# Reading the interface of a helical minibinder and a Vibrio dehydrogenase

The target is an iron-containing alcohol dehydrogenase from Vibrio, possibly a single domain of it, and the binder has 94 residues.

Target sequence: APKLVPIMAALDPDLLIGLPAKITADTGIDALTHAVEAYISRNATPETQAYSVAAIKLIFRYLPKAVAQGGDIEARYKMAMASYYAGLAFTKASLGYVHAFAHNLGARYGLPHGMANGLALLPVLKFSLPEIEDELRTLAEKTNINTKDKPSAEHFLEQIASLYDAIGIEKCTTAIKQDDIEDLVDLILKEAHWNYPVPKFMNSEECARLLIEISA

Starting binder: STREKFNKAASKFDGLFEEVRKASEETGNIKLKMLYYFLQSLLQLQAAIRAYFKSNDPEVVKIAEENFPVYEEGVDEQTARYAKLYAEAIKERQ

The two are predicted to dock like this:
Amino acid sequence: APKLVPIMAALDPDLLIGLPAKITADTGIDALTHAVEAYISRNATPETQAYSVAAIKLIFRYLPKAVAQGGDIEARYKMAMASYYAGLAFTKASLGYVHAFAHNLGARYGLPHGMANGLALLPVLKFSLPEIEDELRTLAEKTNINTKDKPSAEHFLEQIASLYDAIGIEKCTTAIKQDDIEDLVDLILKEAHWNYPVPKFMNSEECARLLIEISA
Amino acid sequence: STREKFNKAASKFDGLFEEVRKASEETGNIKLKMLYYFLQSLLQLQAAIRAYFKSNDPEVVKIAEENFPVYEEGVDEQTARYAKLYAEAIKERQ
């Protein structure tokens, strides 16, 4: 069963428009994660990256509005379009480590998918930064990041962090048990390395450190 | 009417959504799971278009009418994609 959208909601789509702010925030972060992972993917193409840029621009502009005012139909529509564009991007470019973390944390601890993506996104991007600095700089440039200096990869990461603050996304969780980390590392890396065209190889020690970073 | 066509496409989508959910859970196939994630995005677009059709503002309803073809095409494309991915997932298990 879907962790974010129950079967009843699938039968009555109007319930999705009235979703609580937390679910709206988590769903929006899920879309952001899809778009960013698709953008930095080794399978990315100019076409898939254009969809990612379109999604990210809409998310940065409209997600805070949709969270703050759940009845704002325009913001809701723009977020629906952003999510759709992110989907077009990742169905061809694939996903990466953030999703591998989120899937396995969700499977082990029952964390909602969007919450789990939100925990892993920034740690994974920071880990990947040496290999994706140009991509993140280009994202900062193309998504109209407002800054006094030339946009940089770091500015893009800061924009994500600022969005987290604005919509209340958690950066850590108490759900992760220390005794589970070795097993989680094996599962996460198996999923990612067999299925996703990740931009930078992560070894077991690095994966464990990211899990510890996410652990409050 | 466009609203009637939308309701028909939405009904088709709801069936696809449930089938993909079940198939992704039963097979554990990553590509089917990714399709399920995409369908969750399309469900949000369905909800947004439906909300727009309920507006008293004709310009808002016009936006829904203009965007319905994007939704309909998405439903049709993902229906065809599911058939291919499901066949591949079943073959891999054999």

Every structure and outcome here comes from computation, not from measurements of binding.

The binder lays its second helix across a largely helical surface. At one end, binder M34, Y37 and F38 meet a patch including target L88, F90, L95 and H99. In the middle, binder S41 hydrogen-bonds to target S83, and binder L45 rests on target Y77, A80 and M81. At the other end, binder K54 forms a salt bridge with target D14. The third helix adds a hydrogen bond from binder N67 to target Y77.

Each step modifies the template, the best design so far, and is compared with it. Substitutions are always in the binder, and target residues are labelled as such.

## Along the second helix

Step 1 makes A23L/A47Q. A23, in the first helix, has no consistent target contact, while A47 sits against target P13 and L16. The pair is predicted to improve binding and becomes the template. L23 stays off the interface and Q47 retains only target L16, so the contacts leave the gain unexplained.

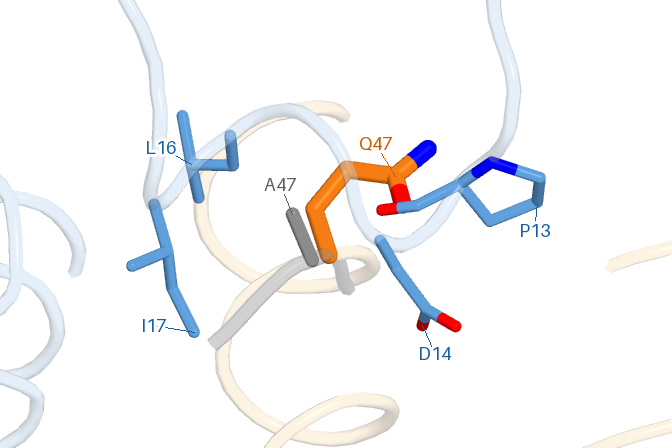
A47Q beside target P13, D14, L16 and I17, with the old side chain gray, the new one orange and target residues blue. The close-ups each come from a single predicted structure, whose polar contacts are dashed; the description keeps to bonds found in a majority of the models.

Step 2 tries I30V/F38V/I49P. I30 touches target E191, N195 and Y196, F38 covers target Y84, G87 and L88, and I49 grazes target Y77. This design is predicted to bind far more weakly and is dropped. It yields no reliable bound structure. Proline probably disrupts the main binding helix, while both valines remove nonpolar surface.

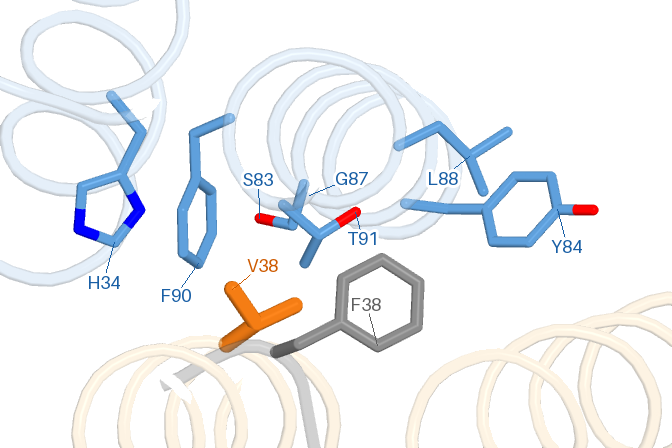
F38V near target Y84, G87, L88 and F90.

Step 3 combines Q47R/I49A/R81E. Q47 leans on target L16, I49 brushes target Y77, and R81, in the third helix, meets target T91. A large drop in affinity is expected, so the template stands. R47 hardly reaches target L16, A49 and E81 lose their contacts, and binder Q44 loses its hydrogen bond to target S83. Shrinking I49 may also loosen the binder's own packing.

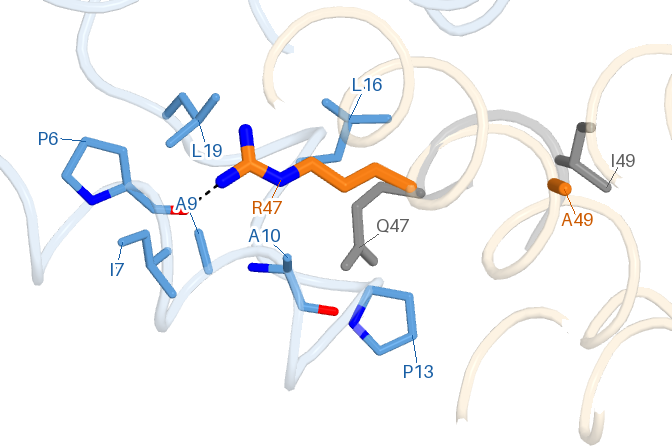
Q47R and I49A with target A9, A10, P13 and L16.

Step 4 introduces L45I/A48D/Y52L. All three original residues touch target Y77, with L45 also reaching target M81 and Y84, and Y52 reaching target I73. The set is predicted to impair binding severely and is discarded. No dependable complex emerges. Pressing a charged aspartate against an aromatic ring is one plausible cost, and isoleucine may fit poorly too.

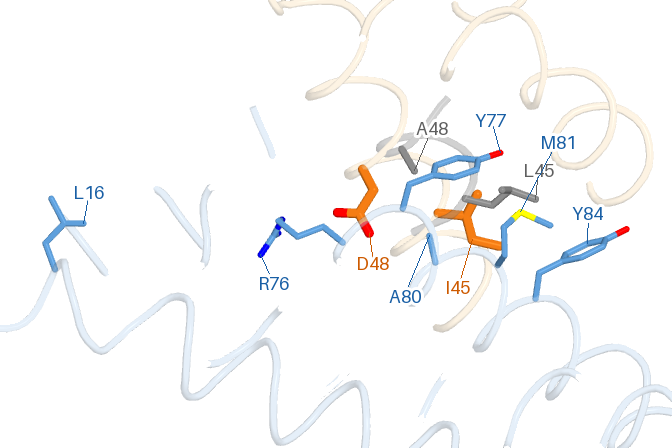
L45I and A48D facing target Y77, A80, M81 and Y84.

## The histidine patch and the helix ends

Step 5 pairs Y37D/Y52L. Y37 lies against target F90, H99 and H113, and Y52 against target I73 and Y77. The variant is predicted to bind more weakly and is not kept. L52 preserves both contacts, but D37 retains only target F90, and binder Q44 comes away from target A80 and S83. Losing the ring beside the histidines seems the likelier cause.

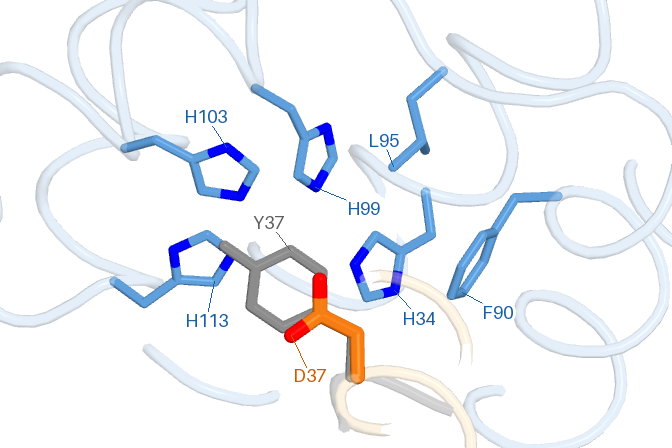
Y37D beside target F90, H99 and H113.

Step 6 makes K33M/Y37W/A51L. K33 only skims target H103, Y37 meets target F90, H99 and H113, and A51 just reaches target I17. Together they are expected to enhance affinity, and all three enter the template. M33 settles against target H103, W37 spans target L95, H99 and H113, and L51 bridges target I17 and I73. Each plausibly buries more nonpolar surface, though their shares cannot be separated.

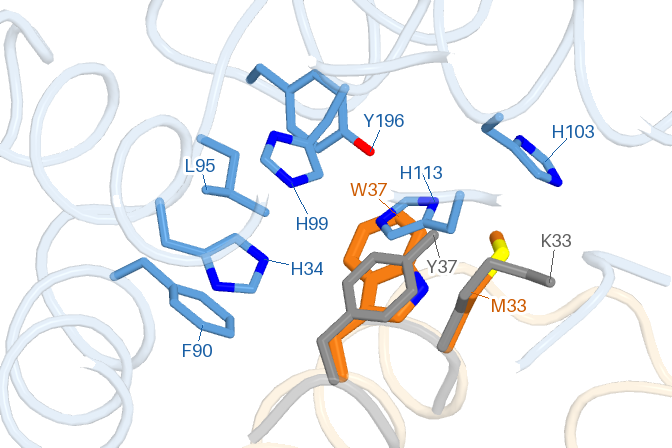
Y37W and K33M among target L95, H99, H103 and H113.

Step 7 tests R21W/R81K. R21 is away from the interface, and R81 touches target T91. The pair is predicted to impair binding, leaving the template unchanged. K81 gains a hydrogen bond to target T91 and W21 finds no partner, so the contacts offer no clear explanation. An added hydrogen bond does not guarantee a better design.

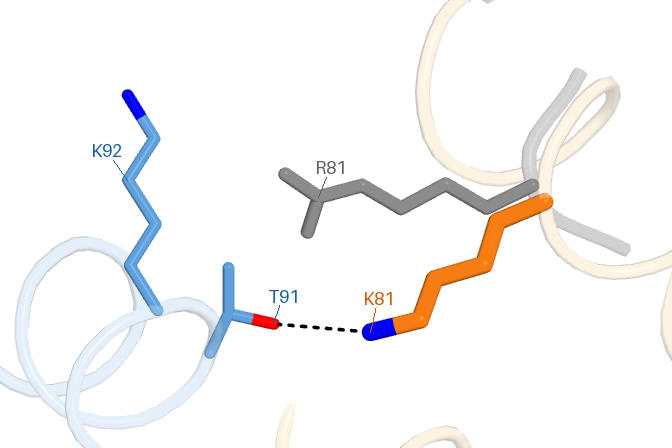
R81K next to target T91 and K92.

Step 8 brings F38Y/R50M/L51E. F38 rests on target Y84, G87 and L88, R50 on target P13, and L51 on target I17 and I73. Weaker binding is predicted, and the set is rejected. Y38 trades target Y84 for F90, M50 disengages, and E51 merely grazes target L16. Binder S41 also loses a hydrogen bond to target S83. Glutamate probably suits the space between two isoleucines poorly.

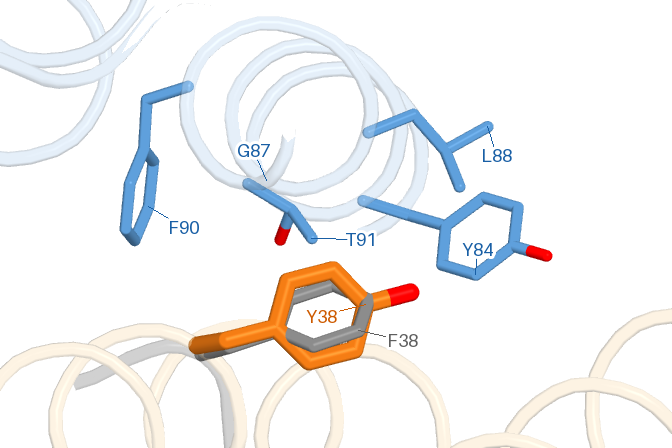
F38Y against target Y84, G87, L88 and F90.

## The polar centre and its nonpolar neighbours

Step 9 applies Y36Q/Q44N/L51M. Y36 has no lasting contact, Q44 touches target A80 and hydrogen-bonds to target S83, and L51 joins target I17 and I73. These changes are expected to reduce affinity and are not carried forward. N44 makes only glancing contacts, and M51 keeps only target I73. Both may fit less closely than the residues they replace.

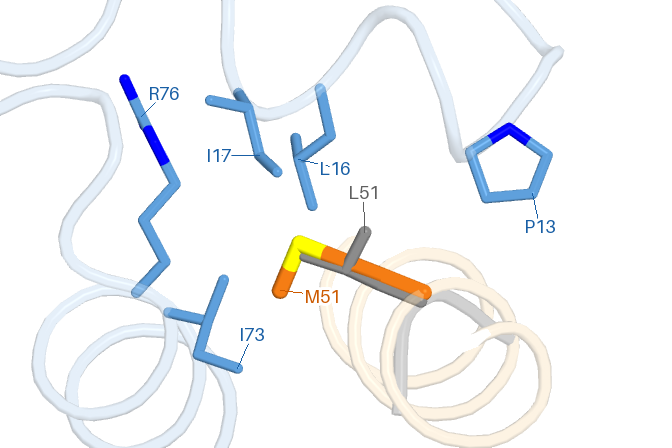
L51M near target L16, I17 and I73.

Step 10 is Q44N/R50M/K54E. Q44 engages target A80 and S83, R50 lies on target P13, and K54 pairs with target D14. The design is predicted to bind more weakly and is set aside. The binder shifts: N44 keeps the hydrogen bond, but M50 and E54 lose contact and binder L51 leaves target I17. Replacing a salt bridge with like charges probably contributes.

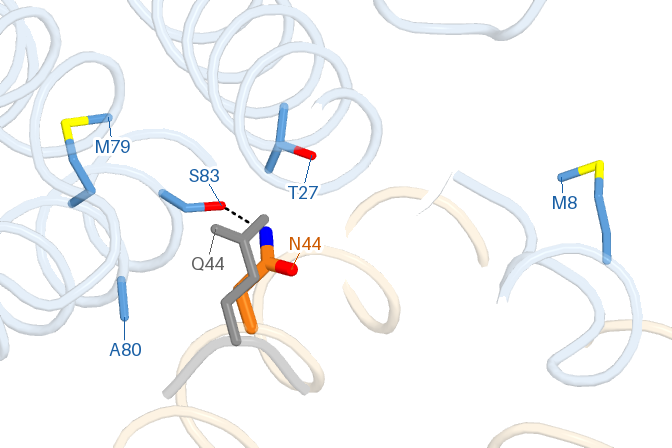
Q44N beside target T27, A80 and S83.

Step 11 tries L45M/I63W. L45 sits among target Y77, M81 and Y84, and I63, in the third helix, touches target Y77. The pair is predicted to impair binding, so the template holds. W63 reaches target Y77 and M81, but M45 loses target Y77, as does the hydrogen bond from binder N67. The bulky indole may disturb the packing around this tyrosine.

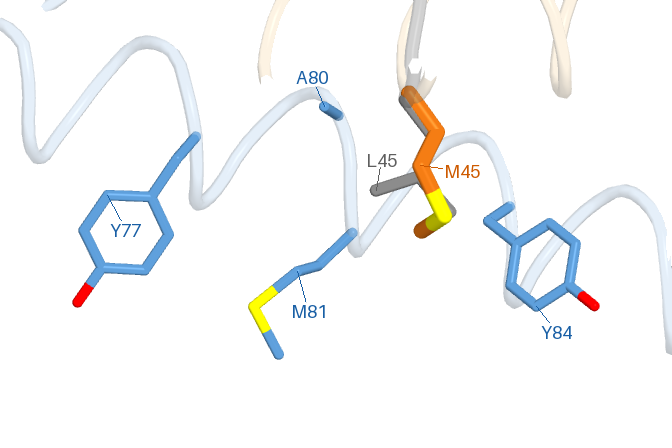
L45M among target Y77, A80, M81 and Y84.

Step 12 makes M34Q/L51K. M34 nestles against target F90, S94 and L95, and L51 against target I17 and I73. Affinity is expected to fall sharply, and neither is kept. Q34 only brushes its patch, while K51 keeps target I17 alone. Polar groups at two largely nonpolar sites likely shed water without adequate compensation.

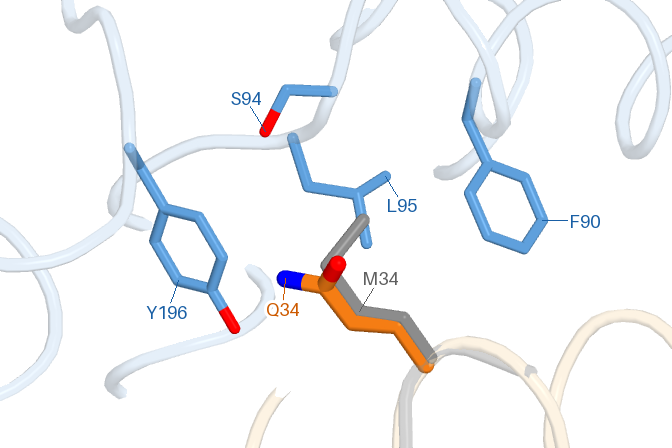
M34Q facing target F90, S94, L95 and Y196.

## Around target Y77

Step 13 combines E25Q/L45I/I49L. E25 touches target A1, L45 meets target Y77, M81 and Y84, and I49 skims target Y77. This variant is predicted to bind much more weakly and is dropped. Q25 grazes target K3, I45 exchanges target Y77 for A80, and both L49 and binder I63 lose target Y77. Isoleucine branches close to the backbone, which may prevent leucine's fit at position 45.

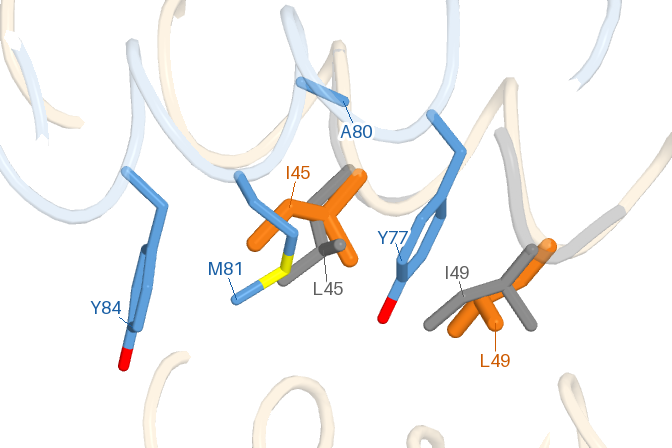
L45I and I49L near target Y77, A80, M81 and Y84.

Step 14 tests Y36F/L43M/L45I. Y36 is unengaged, L43 just reaches target M8, and L45 touches target Y77, M81 and Y84. The set is predicted to impair binding greatly, and the template stays. F36 gains target L4 and P6, and M43 gains target A9 and A10, yet I45 again trades target Y77 for A80. The recurrence casts suspicion on L45I, although it never appears alone.

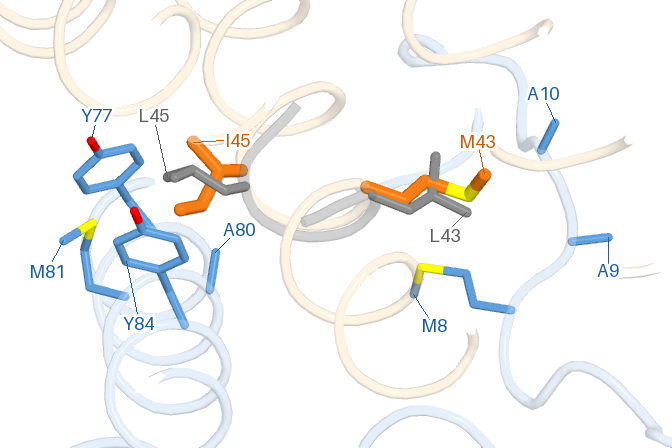
L45I and L43M with target A9, A10, Y77, M81 and Y84.

Step 15 introduces S11A/Y52L/V60F. S11 is off the interface, Y52 touches target I73 and Y77 and hydrogen-bonds to the backbone of the former, and V60 grazes target I73. The design is predicted to bind more tightly and becomes the template. A11 makes no contact, L52 keeps target Y77, and F60 covers target I73, perhaps filling space the tyrosine vacates. That could explain why Y52L is tolerated here but accompanies losses in steps 4 and 5, as could its other partners there. Binder L45 loses target Y77, so that contact is not indispensable.

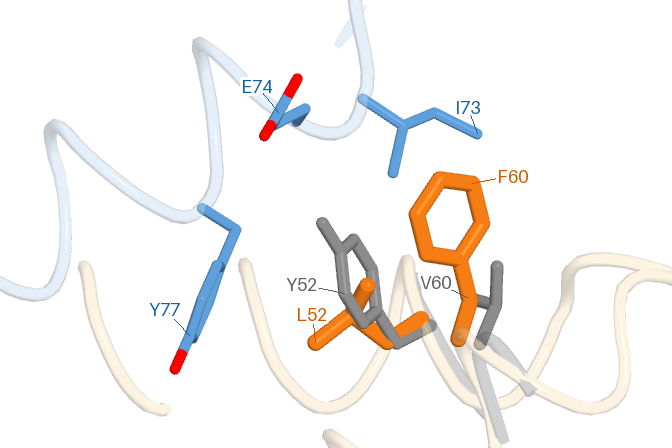
Y52L and V60F beside target I73, E74 and Y77.

Step 16 pairs Q44N/L52M. Q44 touches target A80 and hydrogen-bonds to target S83, while L52 rests on target Y77. The pair is expected to reduce affinity greatly and is rejected. Both new residues keep the same partners, so the contacts do not account for the loss. Q44N does, however, accompany a predicted decline each time it appears.

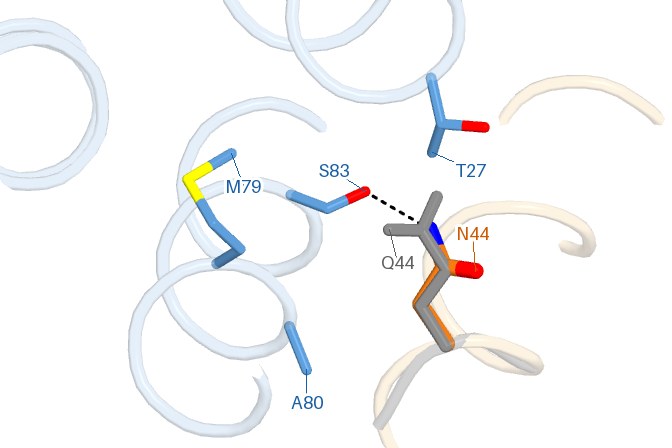
Q44N near target M79, A80 and S83.

## What the target wants

The best design is that of step 15, carrying S11A/A23L/K33M/Y37W/A47Q/A51L/Y52L/V60F, and it is predicted to bind far more tightly than the start.

Final binder: STREKFNKAAAKFDGLFEEVRKLSEETGNIKLMMLYWFLQSLLQLQQAIRLLFKSNDPEFVKIAEENFPVYEEGVDEQTARYAKLYAEAIKERQ

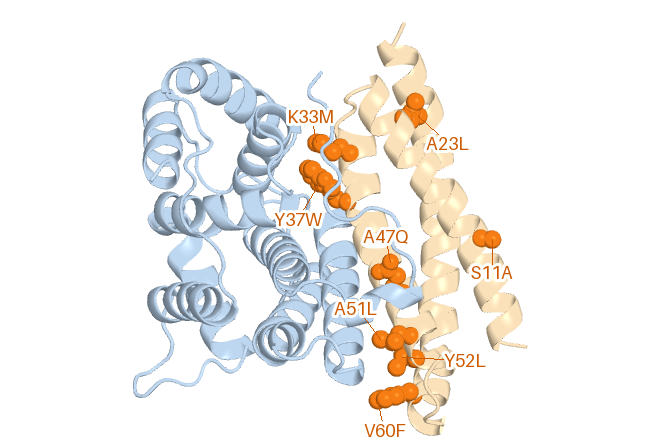
The final complex, with the target pale blue, the binder pale orange and side chains that differ from the start as orange spheres.

The predictions favor an unbroken second helix with nonpolar patches on either side of a polar centre. At one end, they favor methionines at binder positions 33 and 34 and aromatic W37 and F38, covering the target's histidines and its L88, F90 and L95. In the centre, they favor binder S41 and Q44 hydrogen-bonding to target S83, with leucine at 45 against target Y84.

Further along, the preferred binder has a small A48 and a hydrogen-bonding N67 against target Y77. It covers target I17, I73 and Y77 with L51, L52 and F60, and keeps positive K54 opposite target D14.

The predictions disfavor designs with polar or charged residues at binder positions 34, 48 or 51, aspartate at 37, asparagine at 44, isoleucine at 45, or replacements for I49, proline included. Since these substitutions all come in combinations, each preference is an inference, best supported where the pattern repeats.